# Side-chain changes in a nanobody against an Oligoflexus antitoxin

A protein surface that mixes acids, bases and hydrocarbon poses a problem of placement: a binder must cover the nonpolar patches without burying a charge that has no partner. The site examined here was such a surface, largely helical, on an MbcA/ParS/Xre antitoxin family protein from Oligoflexus. All structures and outcomes were computed, with each verdict resting on how a predicted complex was rated and none on a laboratory measurement.

Target sequence, possibly one domain of the protein: MPNITAPSINQKERDRILTQAVLKAAGILALSQNDLSQIIGESEATMSRTFQGARTIRERSKEGELAVMLIRAFRSLDAIVGGKEQAIRHWFHTSNRHMGEMVPAELVKSVEGLSHVCAYLDAMRGKI

Starting nanobody (VHH): EVQLVESGGGLVQAGGSLRLSCVASGITISDNWMAWYRQPPGNERDWVATIIGRVTFYADSVKGRFTVSRDNAKNTLYLQMNSLEPEDTATYYCWDYDNKIWGQGTLVTVSS

Modelled complex:
Amino acid sequence: MPNITAPSINQKERDRILTQAVLKAAGILALSQNDLSQIIGESEATMSRTFQGARTIRERSKEGELAVMLIRAFRSLDAIVGGKEQAIRHWFHTSNRHMGEMVPAELVKSVEGLSHVCAYLDAMRGKI
Amino acid sequence: EVQLVESGGGLVQAGGSLRLSCVASGITISDNWMAWYRQPPGNERDWVATIIGRVTFYADSVKGRFTVSRDNAKNTLYLQMNSLEPEDTATYYCWDYDNKIWGQGTLVTVSS
Repeated sequence: MPNITAPSINQKERDRILTQAVLKAAGILALSQNDLSQIIGESEATMSRTFQGARTIRERSKEGELAVMLIRAFRSLDAIVGGKEQAIRHWFHTSNRHMGEMVPAELVKSVEGLSHVCAYLDAMRGKI
Repeated sequence: EVQLVESGGGLVQAGGSLRLSCVASGITISDNWMAWYRQPPGNERDWVATIIGRVTFYADSVKGRFTVSRDNAKNTLYLQMNSLEPEDTATYYCWDYDNKIWGQGTLVTVSS
């Protein structure tokens, strides 16, 4: 039986944690500030404020949904390579014949591409 | 039938240590986005620590004193709490973001 009596979580804290998580994932994936802005659909100026801690990504937004998807891709890739950050960076930035000779770091800049990368990595983990 | 069950709470003197456990059943926590929250008496639930895969984050008030970890073989999330202070007195809850479920909580009381 689900625990329906649990109190609500402070939404500002959830947004802050999501923000920290996606920035950490972007760092490990070797995605620039400009790359991340394109992935989650924000201006470079807005993303600069996010990196400086002056703004959070709202979980209940399209930006937040895309951030969660990027975190999922990171989690799957990290699990596949056993936490080896050089291997994460290499895979993410190298063209891949299983993705039509596209680079995953470029694919994730569209919703369709991001979804495809997530599905591919889940399949490689044996989740499919 | 999916549930998280916290344990390990109790009464401890300031400066002491406790390890909390959160055992999952009906799901595998694997690399899930999980967190510890605490609710001090008469207050709102505050964030304590988060783990996403291997990556951990901590509230400033517990950084350096608390460590979140998990043991996938035991399907269990842990919170190691050291150098406890009276301000750490609260009911501690685990949260699984992936499955959107809370545990029922375990009470930690730190006396001076």

Residues are numbered sequentially along each chain, without an antibody numbering scheme. Each mutant was made from, and compared with, the best design up to that point, called the working design.

## R54M

Arg54, in the nanobody's CDR2, formed a salt bridge with target Asp78 and lay against target Gly83. Replacing it with methionine made the predicted affinity much lower. The mutant could not be placed reliably on the target, perhaps because methionine keeps much of arginine's length but offers the acid no charge. Arg54 was retained.

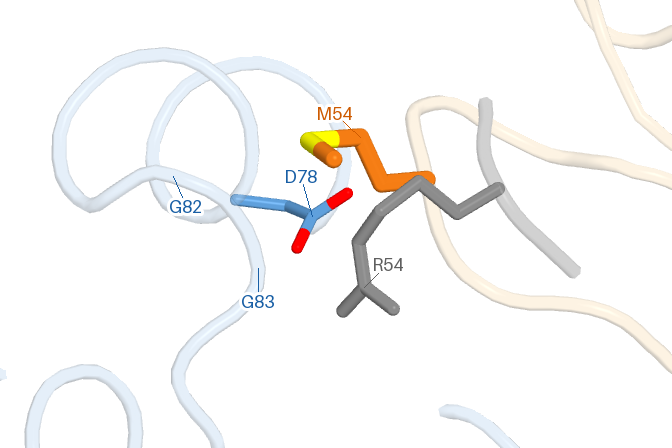
R54M near target Asp78, Gly82 and Gly83, with the old side chain in gray, the new one in orange and target residues in blue. These views use one predicted model apiece and draw its polar contacts as dashes; only those that persist from model to model count as bonds in the text.

## Y97R

Tyr97 in CDR3 rested on target Glu59 and hydrogen-bonded to it. With arginine there, the modelled interaction became much stronger.

Arg97 formed a salt bridge with Glu59, and this move from a neutral donor to a complementary charge probably drove the gain. Elsewhere, nanobody Trp33 picked up a contact with target Ile71, and nanobody Lys100 no longer sat close to the like charge of target Arg14. Y97R was carried forward into the working design.

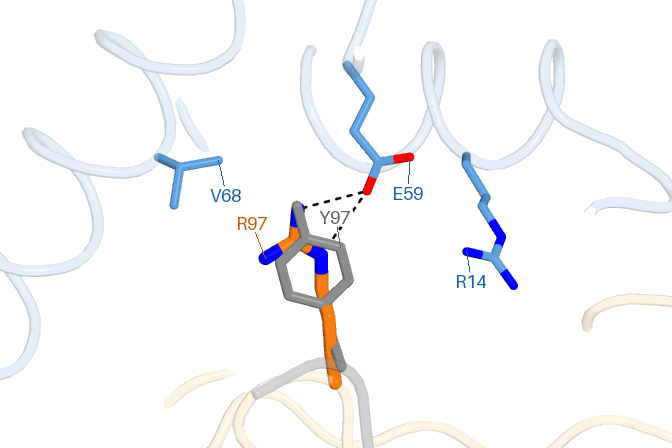
Y97R with target Arg14, Glu59 and Val68.

## D31E

Asp31 in CDR1 made salt bridges to target Arg75 and Arg125, and a backbone hydrogen bond to Arg75. Lengthening it to glutamate lowered the predicted affinity.

The backbone bond survived, but the salt bridges did not. Glu31 touched target Ala79 and approached the negative charge of target Asp78, suggesting that the extra methylene carried the acid into a less suitable environment. A new hydrogen bond from nanobody Asn32 to target Lys127 did not make up the difference, and Asp31 stayed.

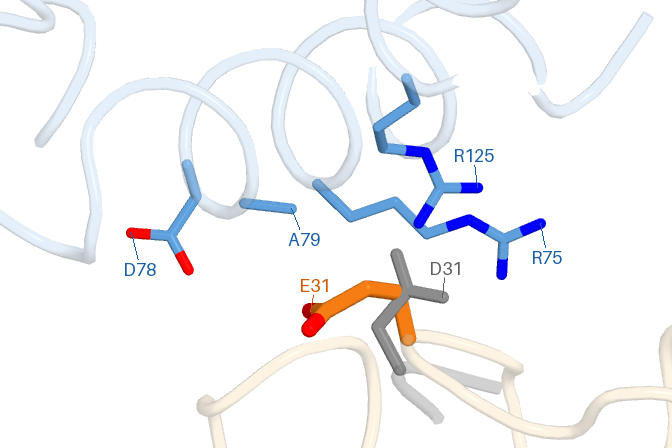
D31E among target Arg75, Asp78, Ala79 and Arg125.

## F57N

Phe57 in CDR2 lay across target Gln20, Ala21 and Lys24. The asparagine mutant had a far weaker modelled interaction.

Asn57 touched and hydrogen-bonded to Lys24 but left Gln20 and Ala21. The backbone of nanobody Thr56 also bonded to Lys24, and nanobody Trp95 met target Ile9. These additions apparently could not replace a broad ring laid on the helix. The change was discarded.

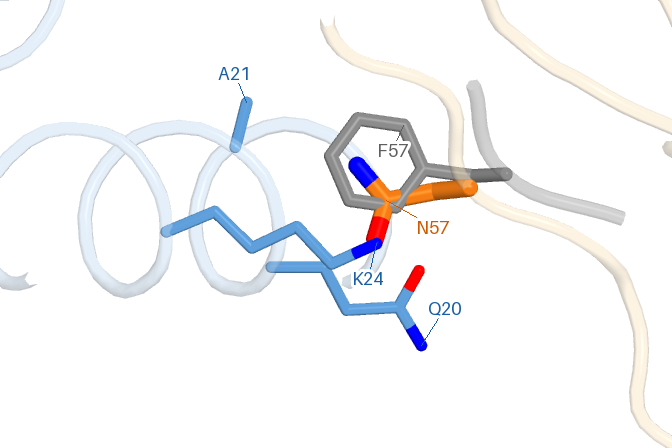
F57N beside target Gln20, Ala21 and Lys24.

## F57S

The same ring, covering target Gln20, Ala21 and Lys24, was exchanged for serine. Predicted affinity fell steeply. Ser57 only grazed Gln20 and Lys24, which, together with the asparagine result, suggested that this patch favors a large nonpolar surface over a small polar group. The working design kept Phe57.

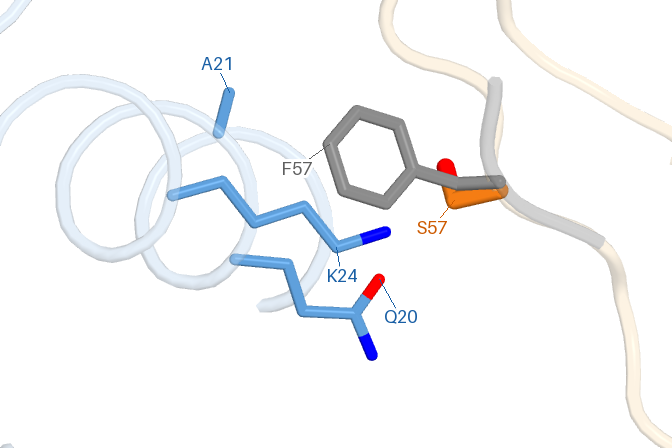
F57S with target Gln20, Ala21 and Lys24.

## R54K

In the working design, Arg54 paired with target Asp78, lay on target Gly83 and hydrogen-bonded to that glycine's backbone. Lysine in its place left the modelled interaction much weaker.

Lys54 touched target Gly82 and made a backbone hydrogen bond with Asp78, but formed no salt bridge. Nanobody Asp31 also lost its ionic pairing with target Arg75. Positive charge alone thus seemed insufficient, and the reach and flat, multi-donor shape of the guanidinium group probably mattered. Lysine was not adopted.

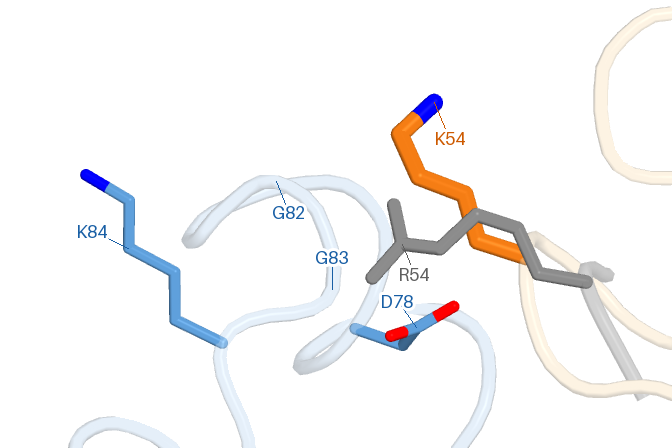
R54K near target Asp78, Gly82, Gly83 and Lys84.

## T50R

Thr50 in CDR2, which sat against target Ile17, was changed to arginine. The result was a much lower predicted affinity, with no dependable binding arrangement. A long, charged side chain may have been hard to fit where a compact one met a hydrophobic residue. Thr50 remained.

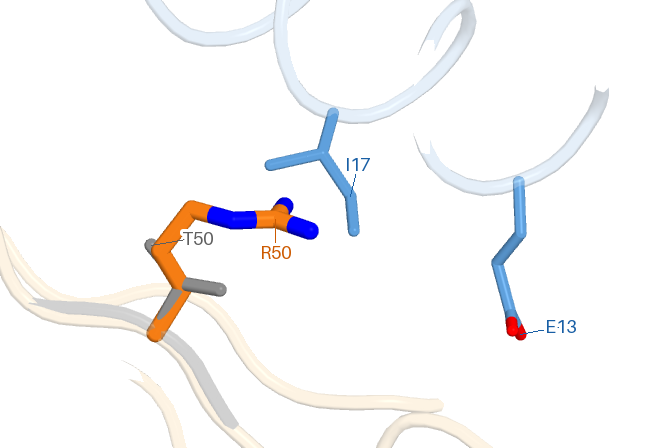
T50R superimposed on the earlier design's pose, with target Glu13 and Ile17.

## N32S

Asn32 in CDR1 made only glancing contact with target Arg75. On substitution with serine, the modelled interaction weakened sharply.

Ser32 brushed Arg75 just as lightly, so its own contacts did not explain the result. The neighboring Asp31 lost its salt bridge to Arg75, raising the possibility that asparagine helped to shape the loop. The mutant was set aside.

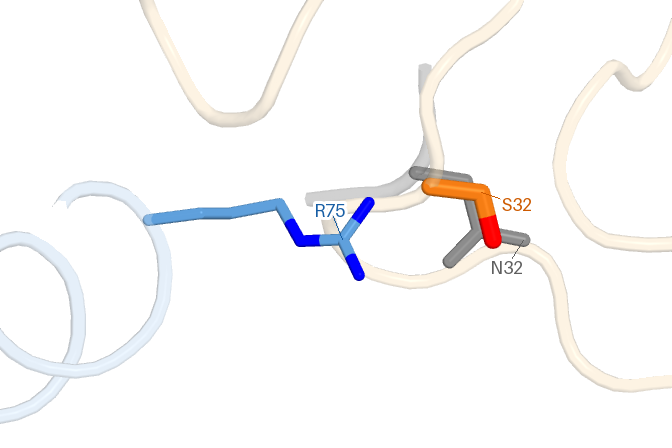
N32S beside target Arg75.

## D98G

Asp98 in CDR3 formed a salt bridge with target Arg75. Glycine at this position gave a far lower predicted affinity, and the placement of the nanobody became uncertain. The change removed a counter-charge for Arg75 and may also have loosened the loop. Asp98 was kept.

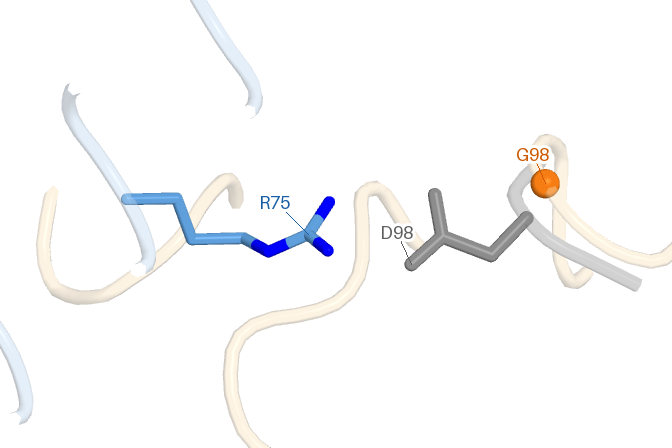
D98G with target Arg75.

## V55Y

Val55 in CDR2 was in contact with target Lys24 and Phe74. Exchanging it for tyrosine left the predicted affinity essentially unchanged.

Tyr55 kept those partners, extended to target Ile28 and Asp78, and hydrogen-bonded to Asp78. Meanwhile, nanobody Asp31 lay against target Arg75 but lost its salt bridge to it. There was evidently room for a ring, though gains and losses may have cancelled. The working design was not altered.

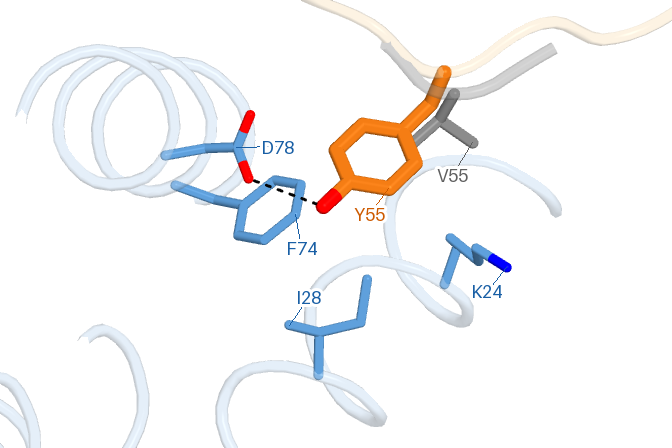
V55Y among target Lys24, Ile28, Phe74 and Asp78.

## R54Y

Tyrosine was substituted for Arg54, the partner of target Asp78 and the Gly83 backbone. A much weaker modelled interaction followed.

Tyr54 rested on target Asp78, Gly83 and Glu85, and hydrogen-bonded to Glu85. The ring therefore occupied the site, but a neutral hydroxyl was probably a poor substitute for guanidinium among these acids. Arginine stayed in place.

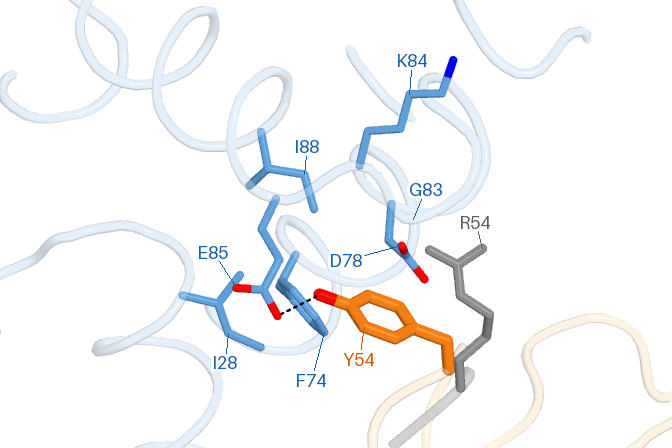
R54Y with target Ile28, Phe74, Asp78, Gly83, Lys84, Glu85 and Ile88.

## R54N

Arg54, with its links to target Asp78 and Gly83, was changed to asparagine. Predicted affinity was markedly lower, and no well-defined complex emerged. An amide can donate hydrogen bonds, but this one was uncharged and presumably too short to reproduce those of arginine. The change was dropped.

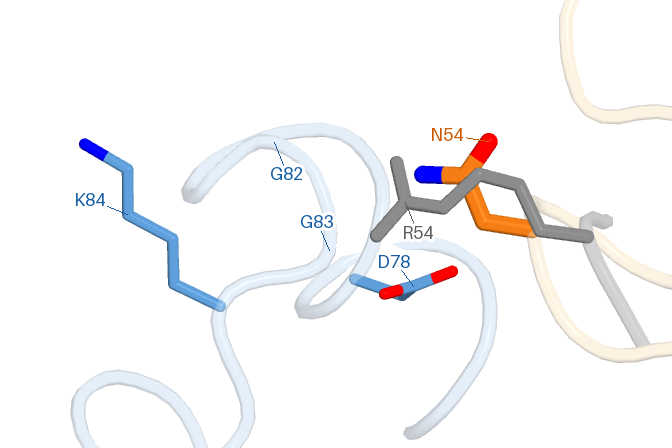
R54N near target Asp78, Gly82, Gly83 and Lys84.

## D98W

Tryptophan replaced Asp98, the CDR3 acid paired with target Arg75. The modelled interaction got weaker.

Trp98 lay against target Arg72 and Arg75. Nanobody Asp31 exchanged its salt bridge to Arg75 for simple contact, while nanobody Asn32 gained a hydrogen bond to that arginine. An indole can associate favorably with arginine, which may explain why the loss was milder than with glycine, but it could not balance the charge. The working design retained aspartate.

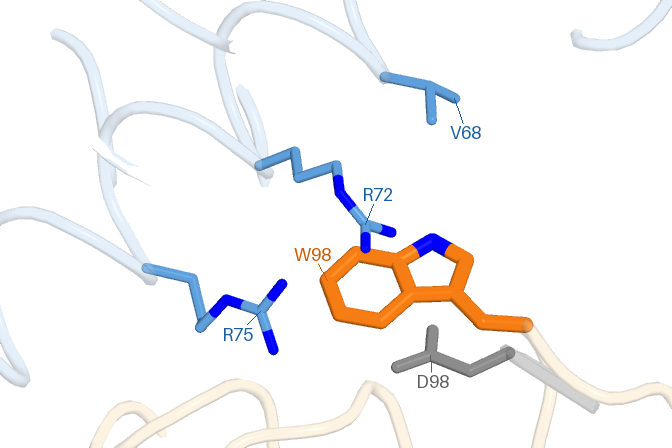
D98W beside target Val68, Arg72 and Arg75.

## R54G

Glycine was introduced at position 54, removing the arginine side chain that engaged target Asp78 and Gly83. This greatly lowered the predicted affinity and left the binding mode unresolved. As with the other replacements here, the loss of the guanidinium interactions was the likeliest cause, and Arg54 was preserved.

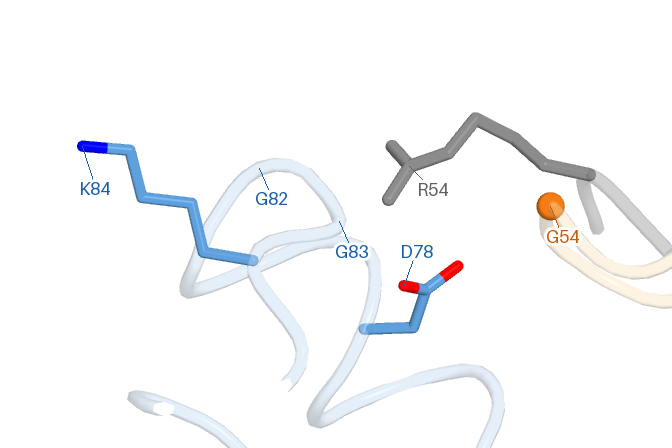
R54G with target Asp78, Gly82, Gly83 and Lys84.

## V55T

Val55, lying on target Lys24 and Phe74, was replaced by the similarly shaped threonine. The mutant's predicted affinity was lower.

Thr55 still touched Lys24 but lost Phe74, plausibly because a hydroxyl suited the aromatic ring less well than a methyl group. The salt bridge from nanobody Asp31 to target Arg75 also disappeared, although the tyrosine mutant had lost it without a net penalty. Threonine was not taken forward.

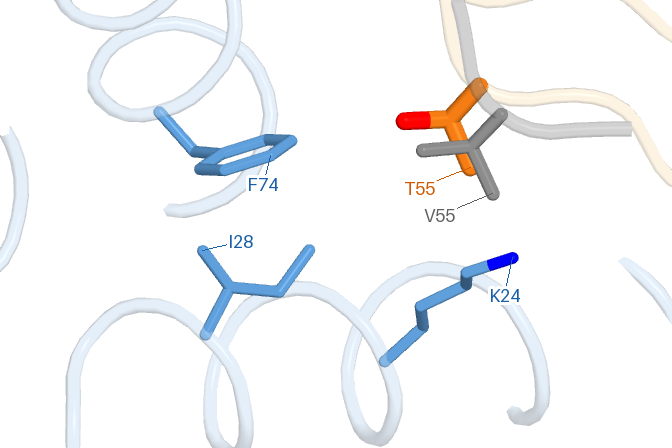
V55T near target Lys24, Ile28 and Phe74.

## V55P

Proline was substituted for Val55 at its contact with target Lys24 and Phe74. The modelled interaction grew stronger.

Pro55 touched the same residues, and nanobody Arg54 actually lost its hydrogen bond to the backbone of target Gly83, so the contacts did not account for the gain. Proline may have held CDR2 in a suitable conformation while keeping a nonpolar surface against Phe74. V55P joined Y97R in the working design.

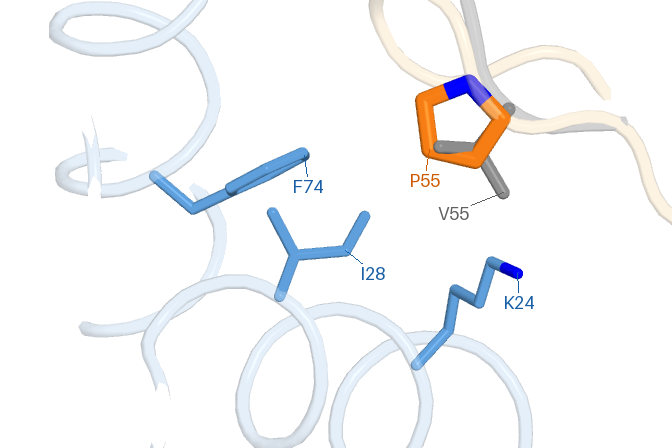
V55P with target Lys24, Ile28 and Phe74.

## W33F

Trp33 in CDR1 rested against target Leu18 and Ile71. With phenylalanine there, predicted affinity dropped substantially, and the nanobody had no convincing position on the target. The smaller ring may have been unable to span these hydrophobic residues as the indole did. Trp33 was retained.

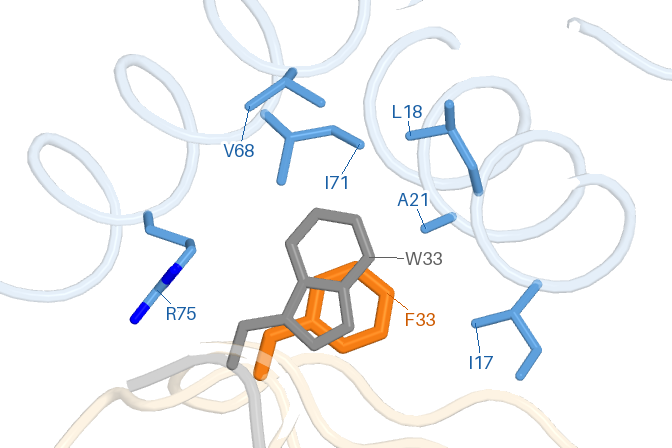
W33F among target Ile17, Leu18, Ala21, Val68, Ile71 and Arg75.

## I52D

Ile52 in CDR2, which lay against target Arg75, was changed to aspartate. The modelled interaction was far weaker, and the prediction did not settle on a trustworthy complex.

Although an acid beside an arginine might seem attractive, isoleucine probably supplied nonpolar packing. A carboxylate there may have been costly to bury, especially as nanobody Asp31 and Asp98 already paired with Arg75. The change was not kept.

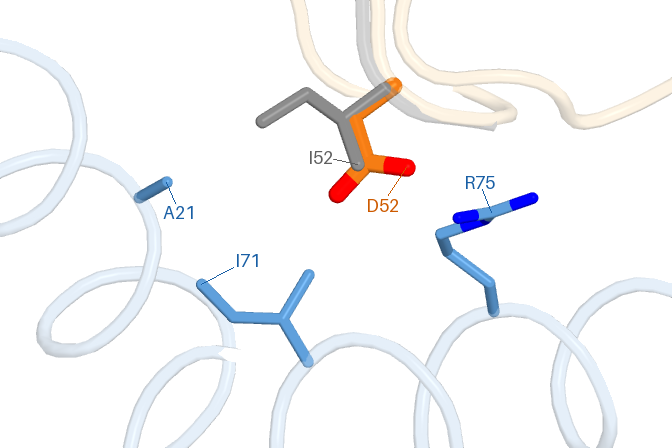
I52D overlaid on the earlier design's pose, with target Ala21, Ile71 and Arg75.

## The final design

The best design overall combined Y97R and V55P. Its predicted affinity was much higher than that of the starting nanobody, and its interface was modelled with confidence.

Final sequence: EVQLVESGGGLVQAGGSLRLSCVASGITISDNWMAWYRQPPGNERDWVATIIGRPTFYADSVKGRFTVSRDNAKNTLYLQMNSLEPEDTATYYCWDRDNKIWGQGTLVTVSS

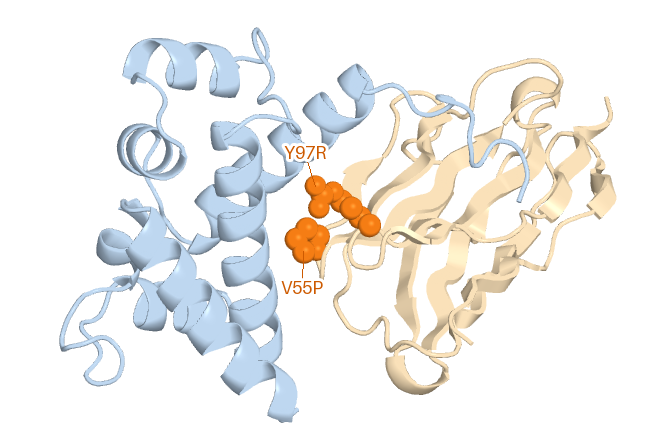
The whole final complex, with the target in pale blue, the nanobody in pale orange and the side chains changed from the start as orange spheres.

## What this target wants from a binder

The predictions favored precisely placed complementary charges. Nanobody Arg97 paired with target Glu59, and Arg54 with target Asp78 and, in the final complex, Glu85. No replacement tried at position 54 came close, even lysine. On the target's basic patch, aspartate was preferred both at nanobody position 31, facing Arg75 and Arg125, and at position 98, facing Arg75.

Nonpolar packing carried much of the remaining interface. The predictions favored nanobody Trp33 on target Leu18 and Ile71, Phe57 across target Gln20, Ala21 and Lys24, Ile52 against target Arg75, and the compact Thr50 on target Ile17. At position 55, facing target Lys24 and Phe74, proline did best, while tyrosine only matched valine. Framework Tyr37 and Trp102 also touched target Ile9, and Trp47 touched target Glu13 and Ile17, but these positions were not varied.

The models argued against shrinking the aromatic residues at 33 and 57, putting charge at the packing positions 50 and 52, lengthening Asp31 and removing the acid at 98. They also favored keeping Asn32 despite its slight contact. Added hydrogen bonds or a chemically conservative substitution did not ensure a higher predicted affinity, which appeared to depend on each side chain having the length, shape and charge suited to its part of the target.